How can a small protein cover a surface that mixes hydrophobic side chains with lysine and arginine? That is the problem posed by this site on a MarR family winged helix-turn-helix transcriptional regulator from Thermotogaceae. The binder is a 76-residue helical minibinder. All structures and outcomes here are computed by structure prediction, not measured.

Target: MNESSILKKFFMVQRLQFQILHKELEKHGIHPGQPPMLMIVANHEGITQNRIAEELNVKPATVAIMLRRMERAGLIRREQDEKDRRLQRVYLTEKGKLYCDFLKQHSQSMETVITKGFTDPEKKQLESFLSRIITNLENHLRGEVND

Starting binder, the initial running best: HESKETKEIKDDLIELIFDAEQYLLGLTFDPELRKAITKKFNELDDKVFSAKAEELKKIKKQIIKLFKEFLKIINQ

The two are predicted to dock like this:
């Protein structure tokens, strides 16, 4: 078996990018658990604590502890819902938004690192191949759902 | 009644468990391995929540050991 090199290379690229991210997070004192929580809140400001726990597949009690620590660190704030005072809704602070911007900037800079030494035609060709792969997988999912 | 210091140590361990779990989950796409990681770290959460103060140092060692074991499996 030739090790199905395309899929193995996808996994290796993903693992390496994650390891590079983690080393940058360490330099800035960002805990590995903070980015997943921050990005969930960034994508859905006003999200409830229980929805965060569901998305992460983690106990609500654990999320409650993490949110309190992130609130203490000034990354998030919580507000009681005006219509249902039992609900706590989670929002980013300005510091939390800066952390999310850092994560996005790191992701964008990885584009340059990944394609270092590529010509513009090579970058275009790679984008085309990846788009074709995405389309093939989307079509496969559509066929399974329709069956 | 738990002391304030003991509750803070427990919160530190819950954070350590969460950080370790999220890091490991970022390193692997294997669904069976991801399921095992989630299961084992949830069991450690349960231990921390119910622990007596004298048990917390031992639980910390268990967290670190489990993290290293999964990291070794992933790097295989």
């Amino acid at each position: 078996m030739n090790e199905s090199s395309i899929l193995k290379k996808f996994f290796m690229v993903q693992r390496l990018q994650f390891q590079i991210l983690h080393k940058e997070l360490e330099k800035h004192g960002i805990h590995p658990g903070q980015p997943p929580m921050l990005m969930i809140v960034a994508n859905h400001e006003g999200i409830t604590q229980n929805r965060i726990a569901e998305e992460l597949n983690v106990k609500p009690a654990t999320v409650a502890i993490m949110l309190r620590r992130m609130e203490r660190a000034g990354l998030i704030r919580r507000e009681q819902d005006e219509k249902d005072r039992r609900l706590q809704r989670v929002y980013l602070t300005e510091k939390g938004k800066l952390y999310c911007d850092f994560l996005k900037q790191h992701s964008q800079s990885m584009e340059t690192v990944i394609t270092k030494g590529f010509t513009d035609p090579e970058k275009k060709q790679l984008e085309s191949f990846l788009s074709r792969i995405i389309t093939n997988l989307e079509n496969h999912l559509r066929g399974e759902v329709n069956d | 009644h738990e002391s304030k210091e003991t509750k803070e140590i427990k919160d530190d361990l819950i954070e350590l468990i969460f950080d370790a779990e999220q890091y490991l989950l970022g390193l692997t796409f294997d669904p069976e391995l991801r399921k095992a990681i989630t299961k084992k770290f949830n069991e450690l959460d349960d231990k921390v929540f119910s622990a007596k103060a004298e048990e917390l140092k031992k639980i910390k060692k268990q967290i670190i050991k489990l993290f290293k074991e999964f990291l070794k499996i992933i790097n295989q």

If the binder carried D11→Y, would its predicted binding get stronger? No, it would weaken. In the first helix, D11 rests against target I65. Tyrosine keeps that contact and reaches target R68, but although some new contacts form elsewhere, binder E8 loses its salt bridge to target R69 and binder D19 its hydrogen bond to target H31. The bulky ring may unsettle the helix.

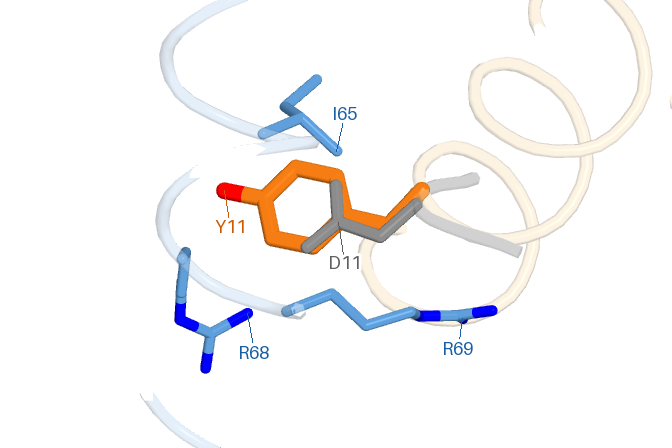
D11→Y beside target I65, R68 and R69, with the old side chain gray, the new one orange and target residues blue. Here and below, any dashes link polar atoms that lie close in one sampled model; the discussion ignores those that don't recur across predictions.

Should I expect Y23→V to leave binding intact, or change it? Change it, for the worse. The tyrosine, also in the first helix, lies against target F18 and H22, whereas valine touches target P32 instead. A short, branched side chain probably cannot replace the ring's broad face.

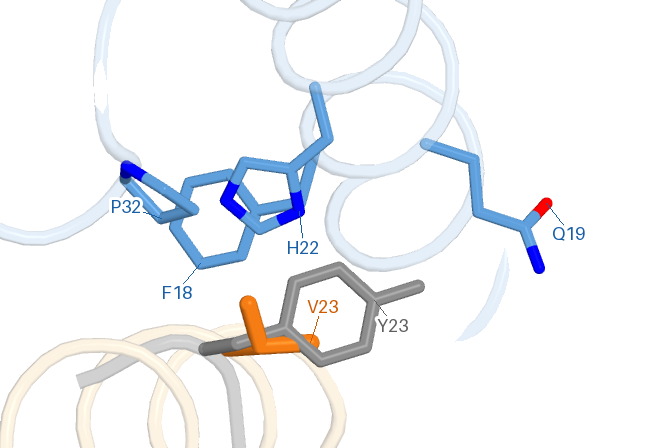
Y23→V with target F18, Q19, H22 and P32.

Is Q22→M predicted to be favourable or unfavourable for binding? Favourable. Both side chains reach from the first helix to target G33 and P36. With the partners unchanged, the likely gain is chemical: methionine suits this nonpolar patch better than an amide that prefers water. This design becomes the running best.

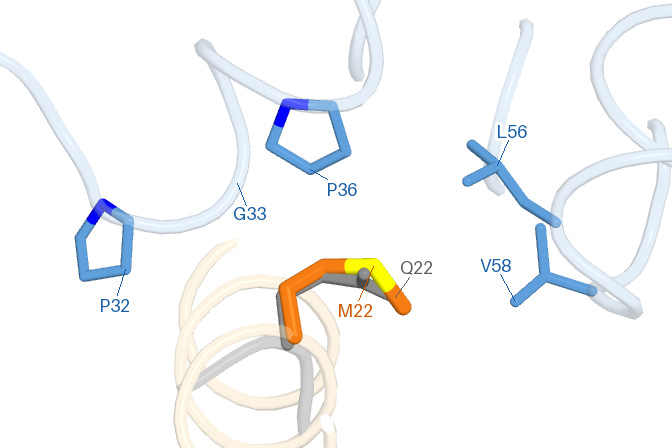
Q22→M with target P32, G33, P36, L56 and V58.

Up, down or flat: predicted binding after I74→L? Flat. This third-helix residue hydrogen-bonds to target R15 through its backbone, which leucine does equally well. The running best keeps isoleucine.

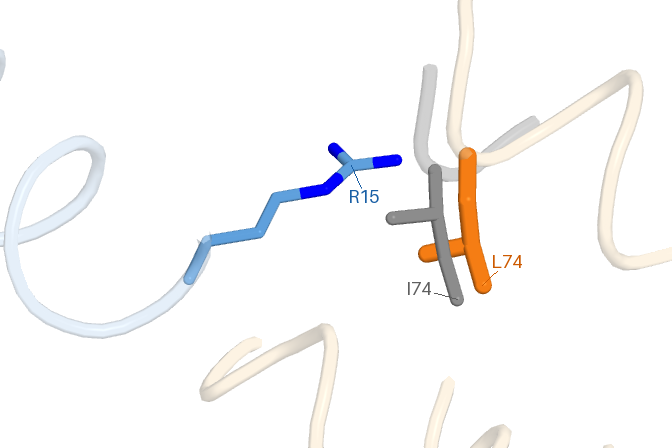
I74→L beside target R15.

Is D19→Y harmful or helpful to the modelled complex? Very harmful. From the first helix, aspartate hydrogen-bonds to target H31 and the backbone of target G33. Tyrosine lies against target H31, P32, G33 and M66 but makes neither bond, and binder M22 loses touch with target P36. Extra bulk seems a poor trade for well-placed polar contacts.

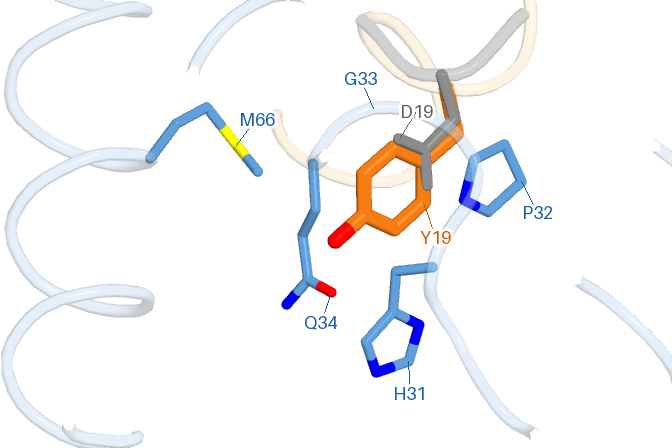
D19→Y with target H31, P32, G33, Q34 and M66.

With F18→P, would the binder be predicted to hold more tightly? No, far more weakly. Binder F18, in the first helix, nestles among target G33, M37, L56, V58, T62 and M66. Proline touches only target T62 and I65, the binder shifts, and binder E8 and D11 lose their salt bridges. Removing the ring probably empties a hydrophobic pocket, and proline may also distort the helix.

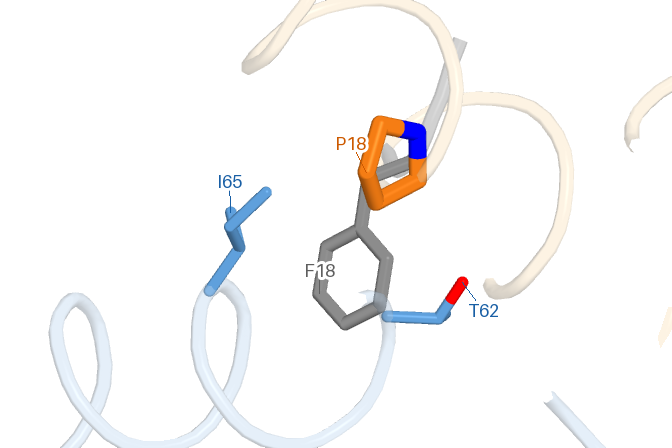
F18→P near target T62 and I65, with the old binder laid onto the new pose.

Should I expect binding to stay as it is after D46→W? No, expect a large drop. In the second helix, D46 forms a salt bridge with target K59. Tryptophan removes the charge and adds considerable bulk, and either could be responsible. This design yields no reliable pose, so its contacts cannot settle the matter.

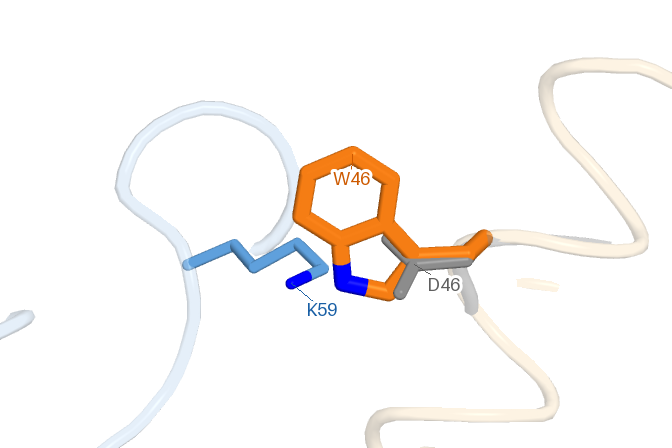
D46→W near target K59, with the variant laid onto the earlier design's pose.

State whether the prediction for E8→T is favourable or unfavourable. Neither; it looks neutral. Glutamate, early in the first helix, pairs with target R69, which threonine only grazes. The bridge may be dispensable because binder D12 and E15 also pair with that arginine.

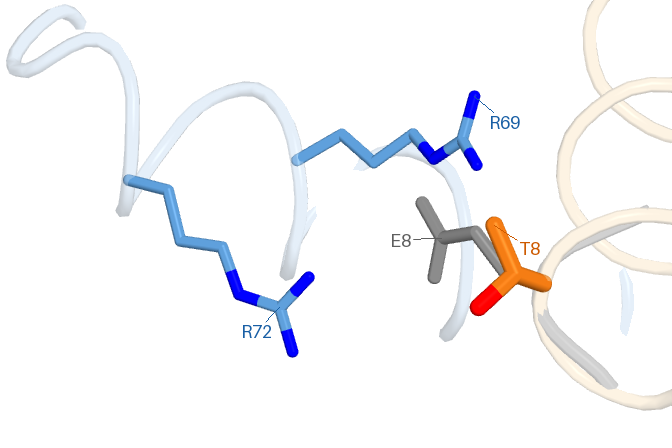
E8→T with target R69 and R72.

Does predicted binding rise, fall or hold after N42→T? It holds. This second-helix asparagine only brushes target N57, V58 and K59, and threonine makes no lasting contact, so there is little to lose. Binder D45 gains a salt bridge to target K59 and binder F49 leans on the same lysine, without a net benefit.

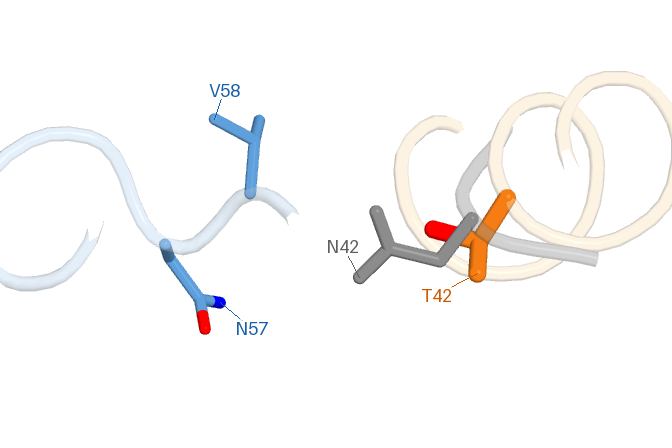
N42→T with target N57 and V58.

Is E8→K expected to harm or help the complex? Harm it. Lysine gives up the salt bridge and scarcely reaches target R69. Threonine loses that bridge at no apparent cost, so the likelier problem is a positive charge near target R69 and R72.

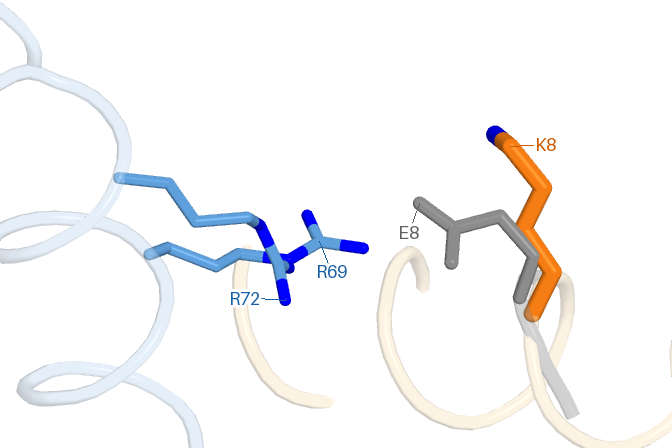
E8→K with target R69 and R72.

If the binder carried Y23→F, would its modelled binding strengthen? No, it would stay about the same. Phenylalanine keeps the contacts with target F18 and H22, while binder N75 picks up a hydrogen bond to target R15. Taken with the valine result, this suggests that the ring matters and the hydroxyl does not.

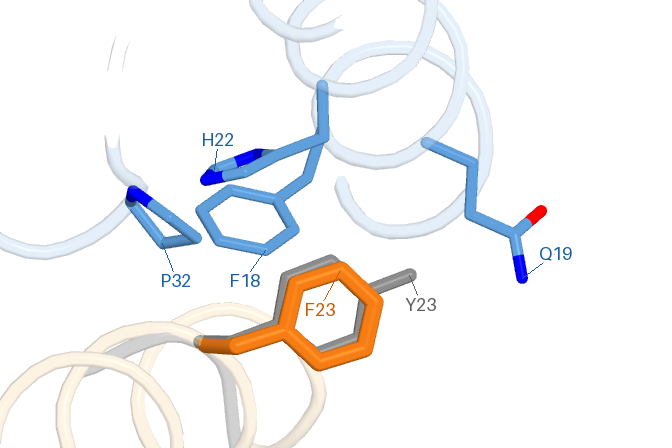
Y23→F with target F18, Q19, H22 and P32.

Should I expect F18→M to preserve binding or alter it? Alter it, much for the worse. The phenylalanine fills the pocket around target M37, L56, V58 and M66, and with methionine the binder has no dependable placement. Since methionine is hydrophobic and comfortable in a helix, the pocket probably needs the ring's size and rigid shape.

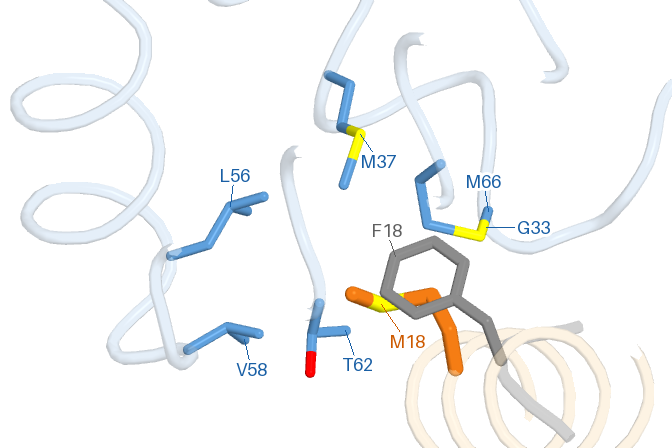
F18→M with target G33, M37, L56, V58, T62 and M66.

Is N75→Q favourable or unfavourable in the prediction? Neither. Near the end of the third helix, asparagine only skims target R15, and the longer glutamine finds no steady partner. This position appears to contribute little.

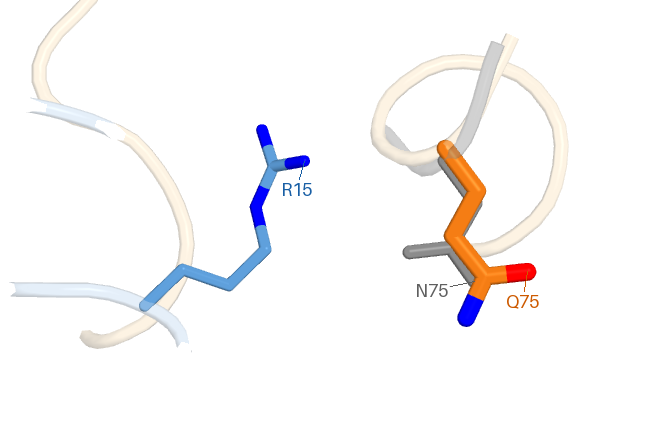
N75→Q beside target R15.

Up, down or flat: computed binding after D11→A? Flat. In the running best, D11 touches target I65 and forms a salt bridge with target R68, while alanine merely brushes target I65 and R69. Given the tyrosine result, this position seems to tolerate losing its charge and contacts better than gaining bulk.

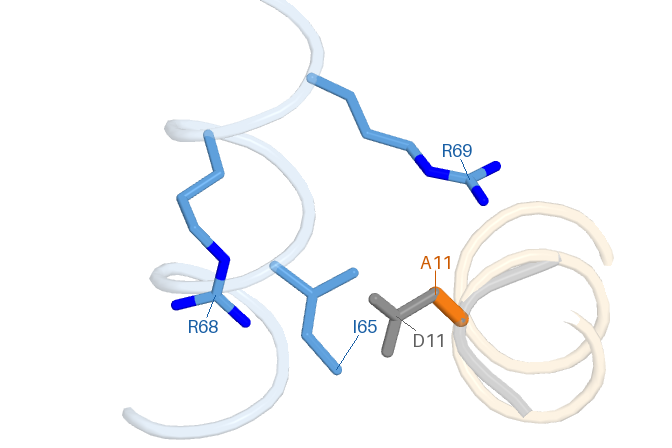
D11→A with target I65, R68 and R69.

Does G26→M harm or help the predicted complex? It harms it. Glycine in the first helix hardly meets target F18, and methionine packs against it. The added contact does not explain the decline, though the side chain might crowd a spot where binder Y23 and L27 already meet that ring.

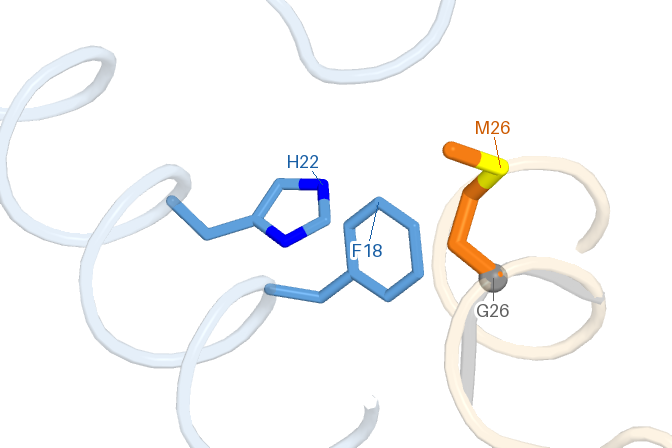
G26→M with target F18 and H22.

Would E8→D make predicted binding stronger? No, it would remain much the same. Aspartate keeps the negative charge but is shorter, and its contact with target R69 is only glancing. As with threonine, losing the bridge seems harmless when no positive charge replaces it.

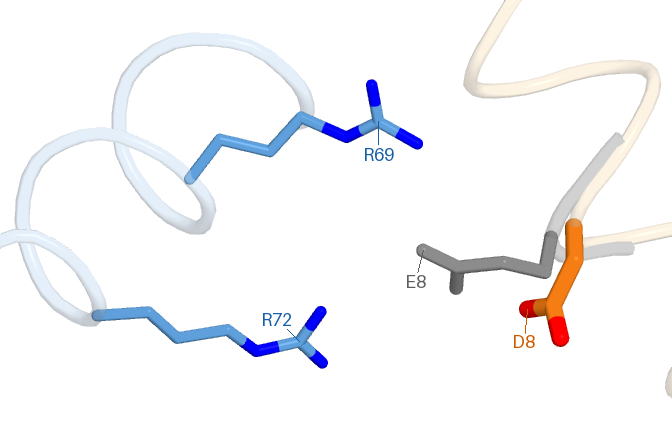
E8→D with target R69 and R72.

Should I expect F49→I to leave binding intact? No, expect it to weaken. From the second helix, phenylalanine covers target A61 and I65, whereas isoleucine keeps no stable contact. It is hydrophobic too, but apparently lacks the reach.

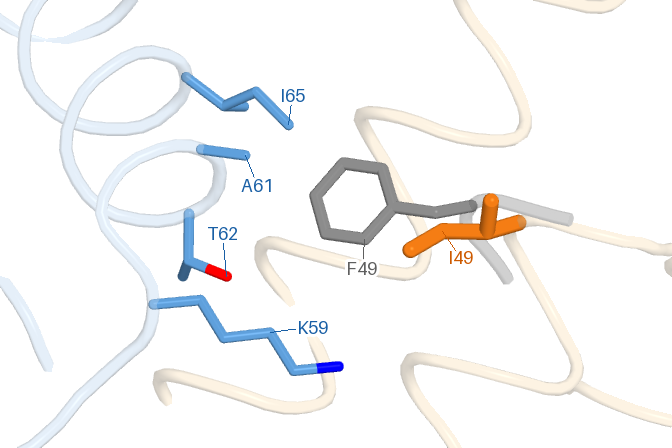
F49→I with target K59, A61, T62 and I65.

State whether D45→A is predicted to be favourable or unfavourable. Favourable. This second-helix aspartate lies against target K59 and hydrogen-bonds to target T62. Alanine only grazes that threonine, while binder T38 gains contact with target N57. The hydrogen bond may not repay the cost of partly burying a charge, and a small, helix-friendly residue may let the helix settle better. This design becomes the running best.

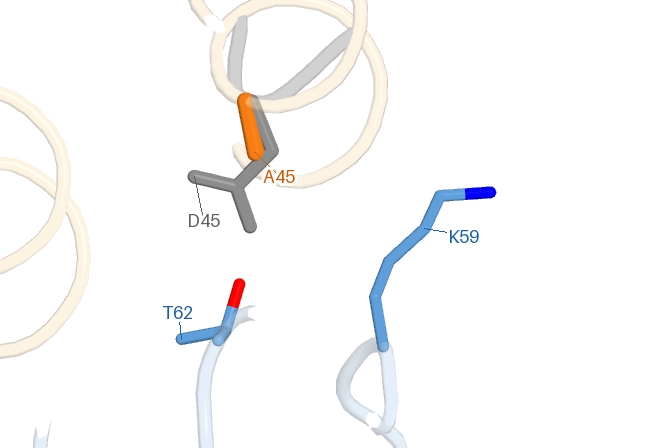
D45→A with target K59 and T62.

The best design overall carries Q22→M and D45→A. Its modelled interface is confident, and it is predicted to bind far better than the start.

Final binder: HESKETKEIKDDLIELIFDAEMYLLGLTFDPELRKAITKKFNELADKVFSAKAEELKKIKKQIIKLFKEFLKIINQ

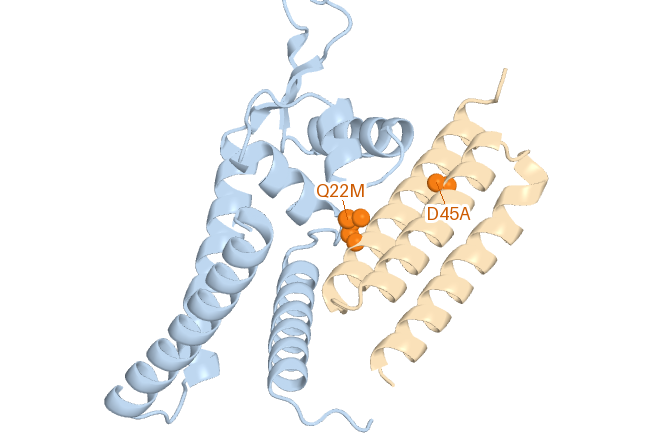
The final complex, with the target pale blue, the binder pale orange and the side chains that differ from the start as orange spheres.

What does this target want from a binder? The predictions favor a set of well-fitted hydrophobic side chains: phenylalanine at binder position 18 in the pocket by target M37, L56, V58 and M66, methionine at 22 over target G33 and P36, an aromatic ring at 23 against target F18 and H22, and phenylalanine at 49 on target A61 and I65. They also favor keeping binder D19 for its hydrogen bonds to target H31 and G33 and binder D46 opposite target K59, although each was tested only against a large aromatic replacement. At binder position 45, alanine is preferred to aspartate.

Binder positions 8, 11, 42, 74 and 75 accept modest substitutions with no predicted gain. The changes to avoid are a positive charge at 8, bulky side chains at 11, 19, 26 or 46, and giving up the rings at 18, 23 or 49.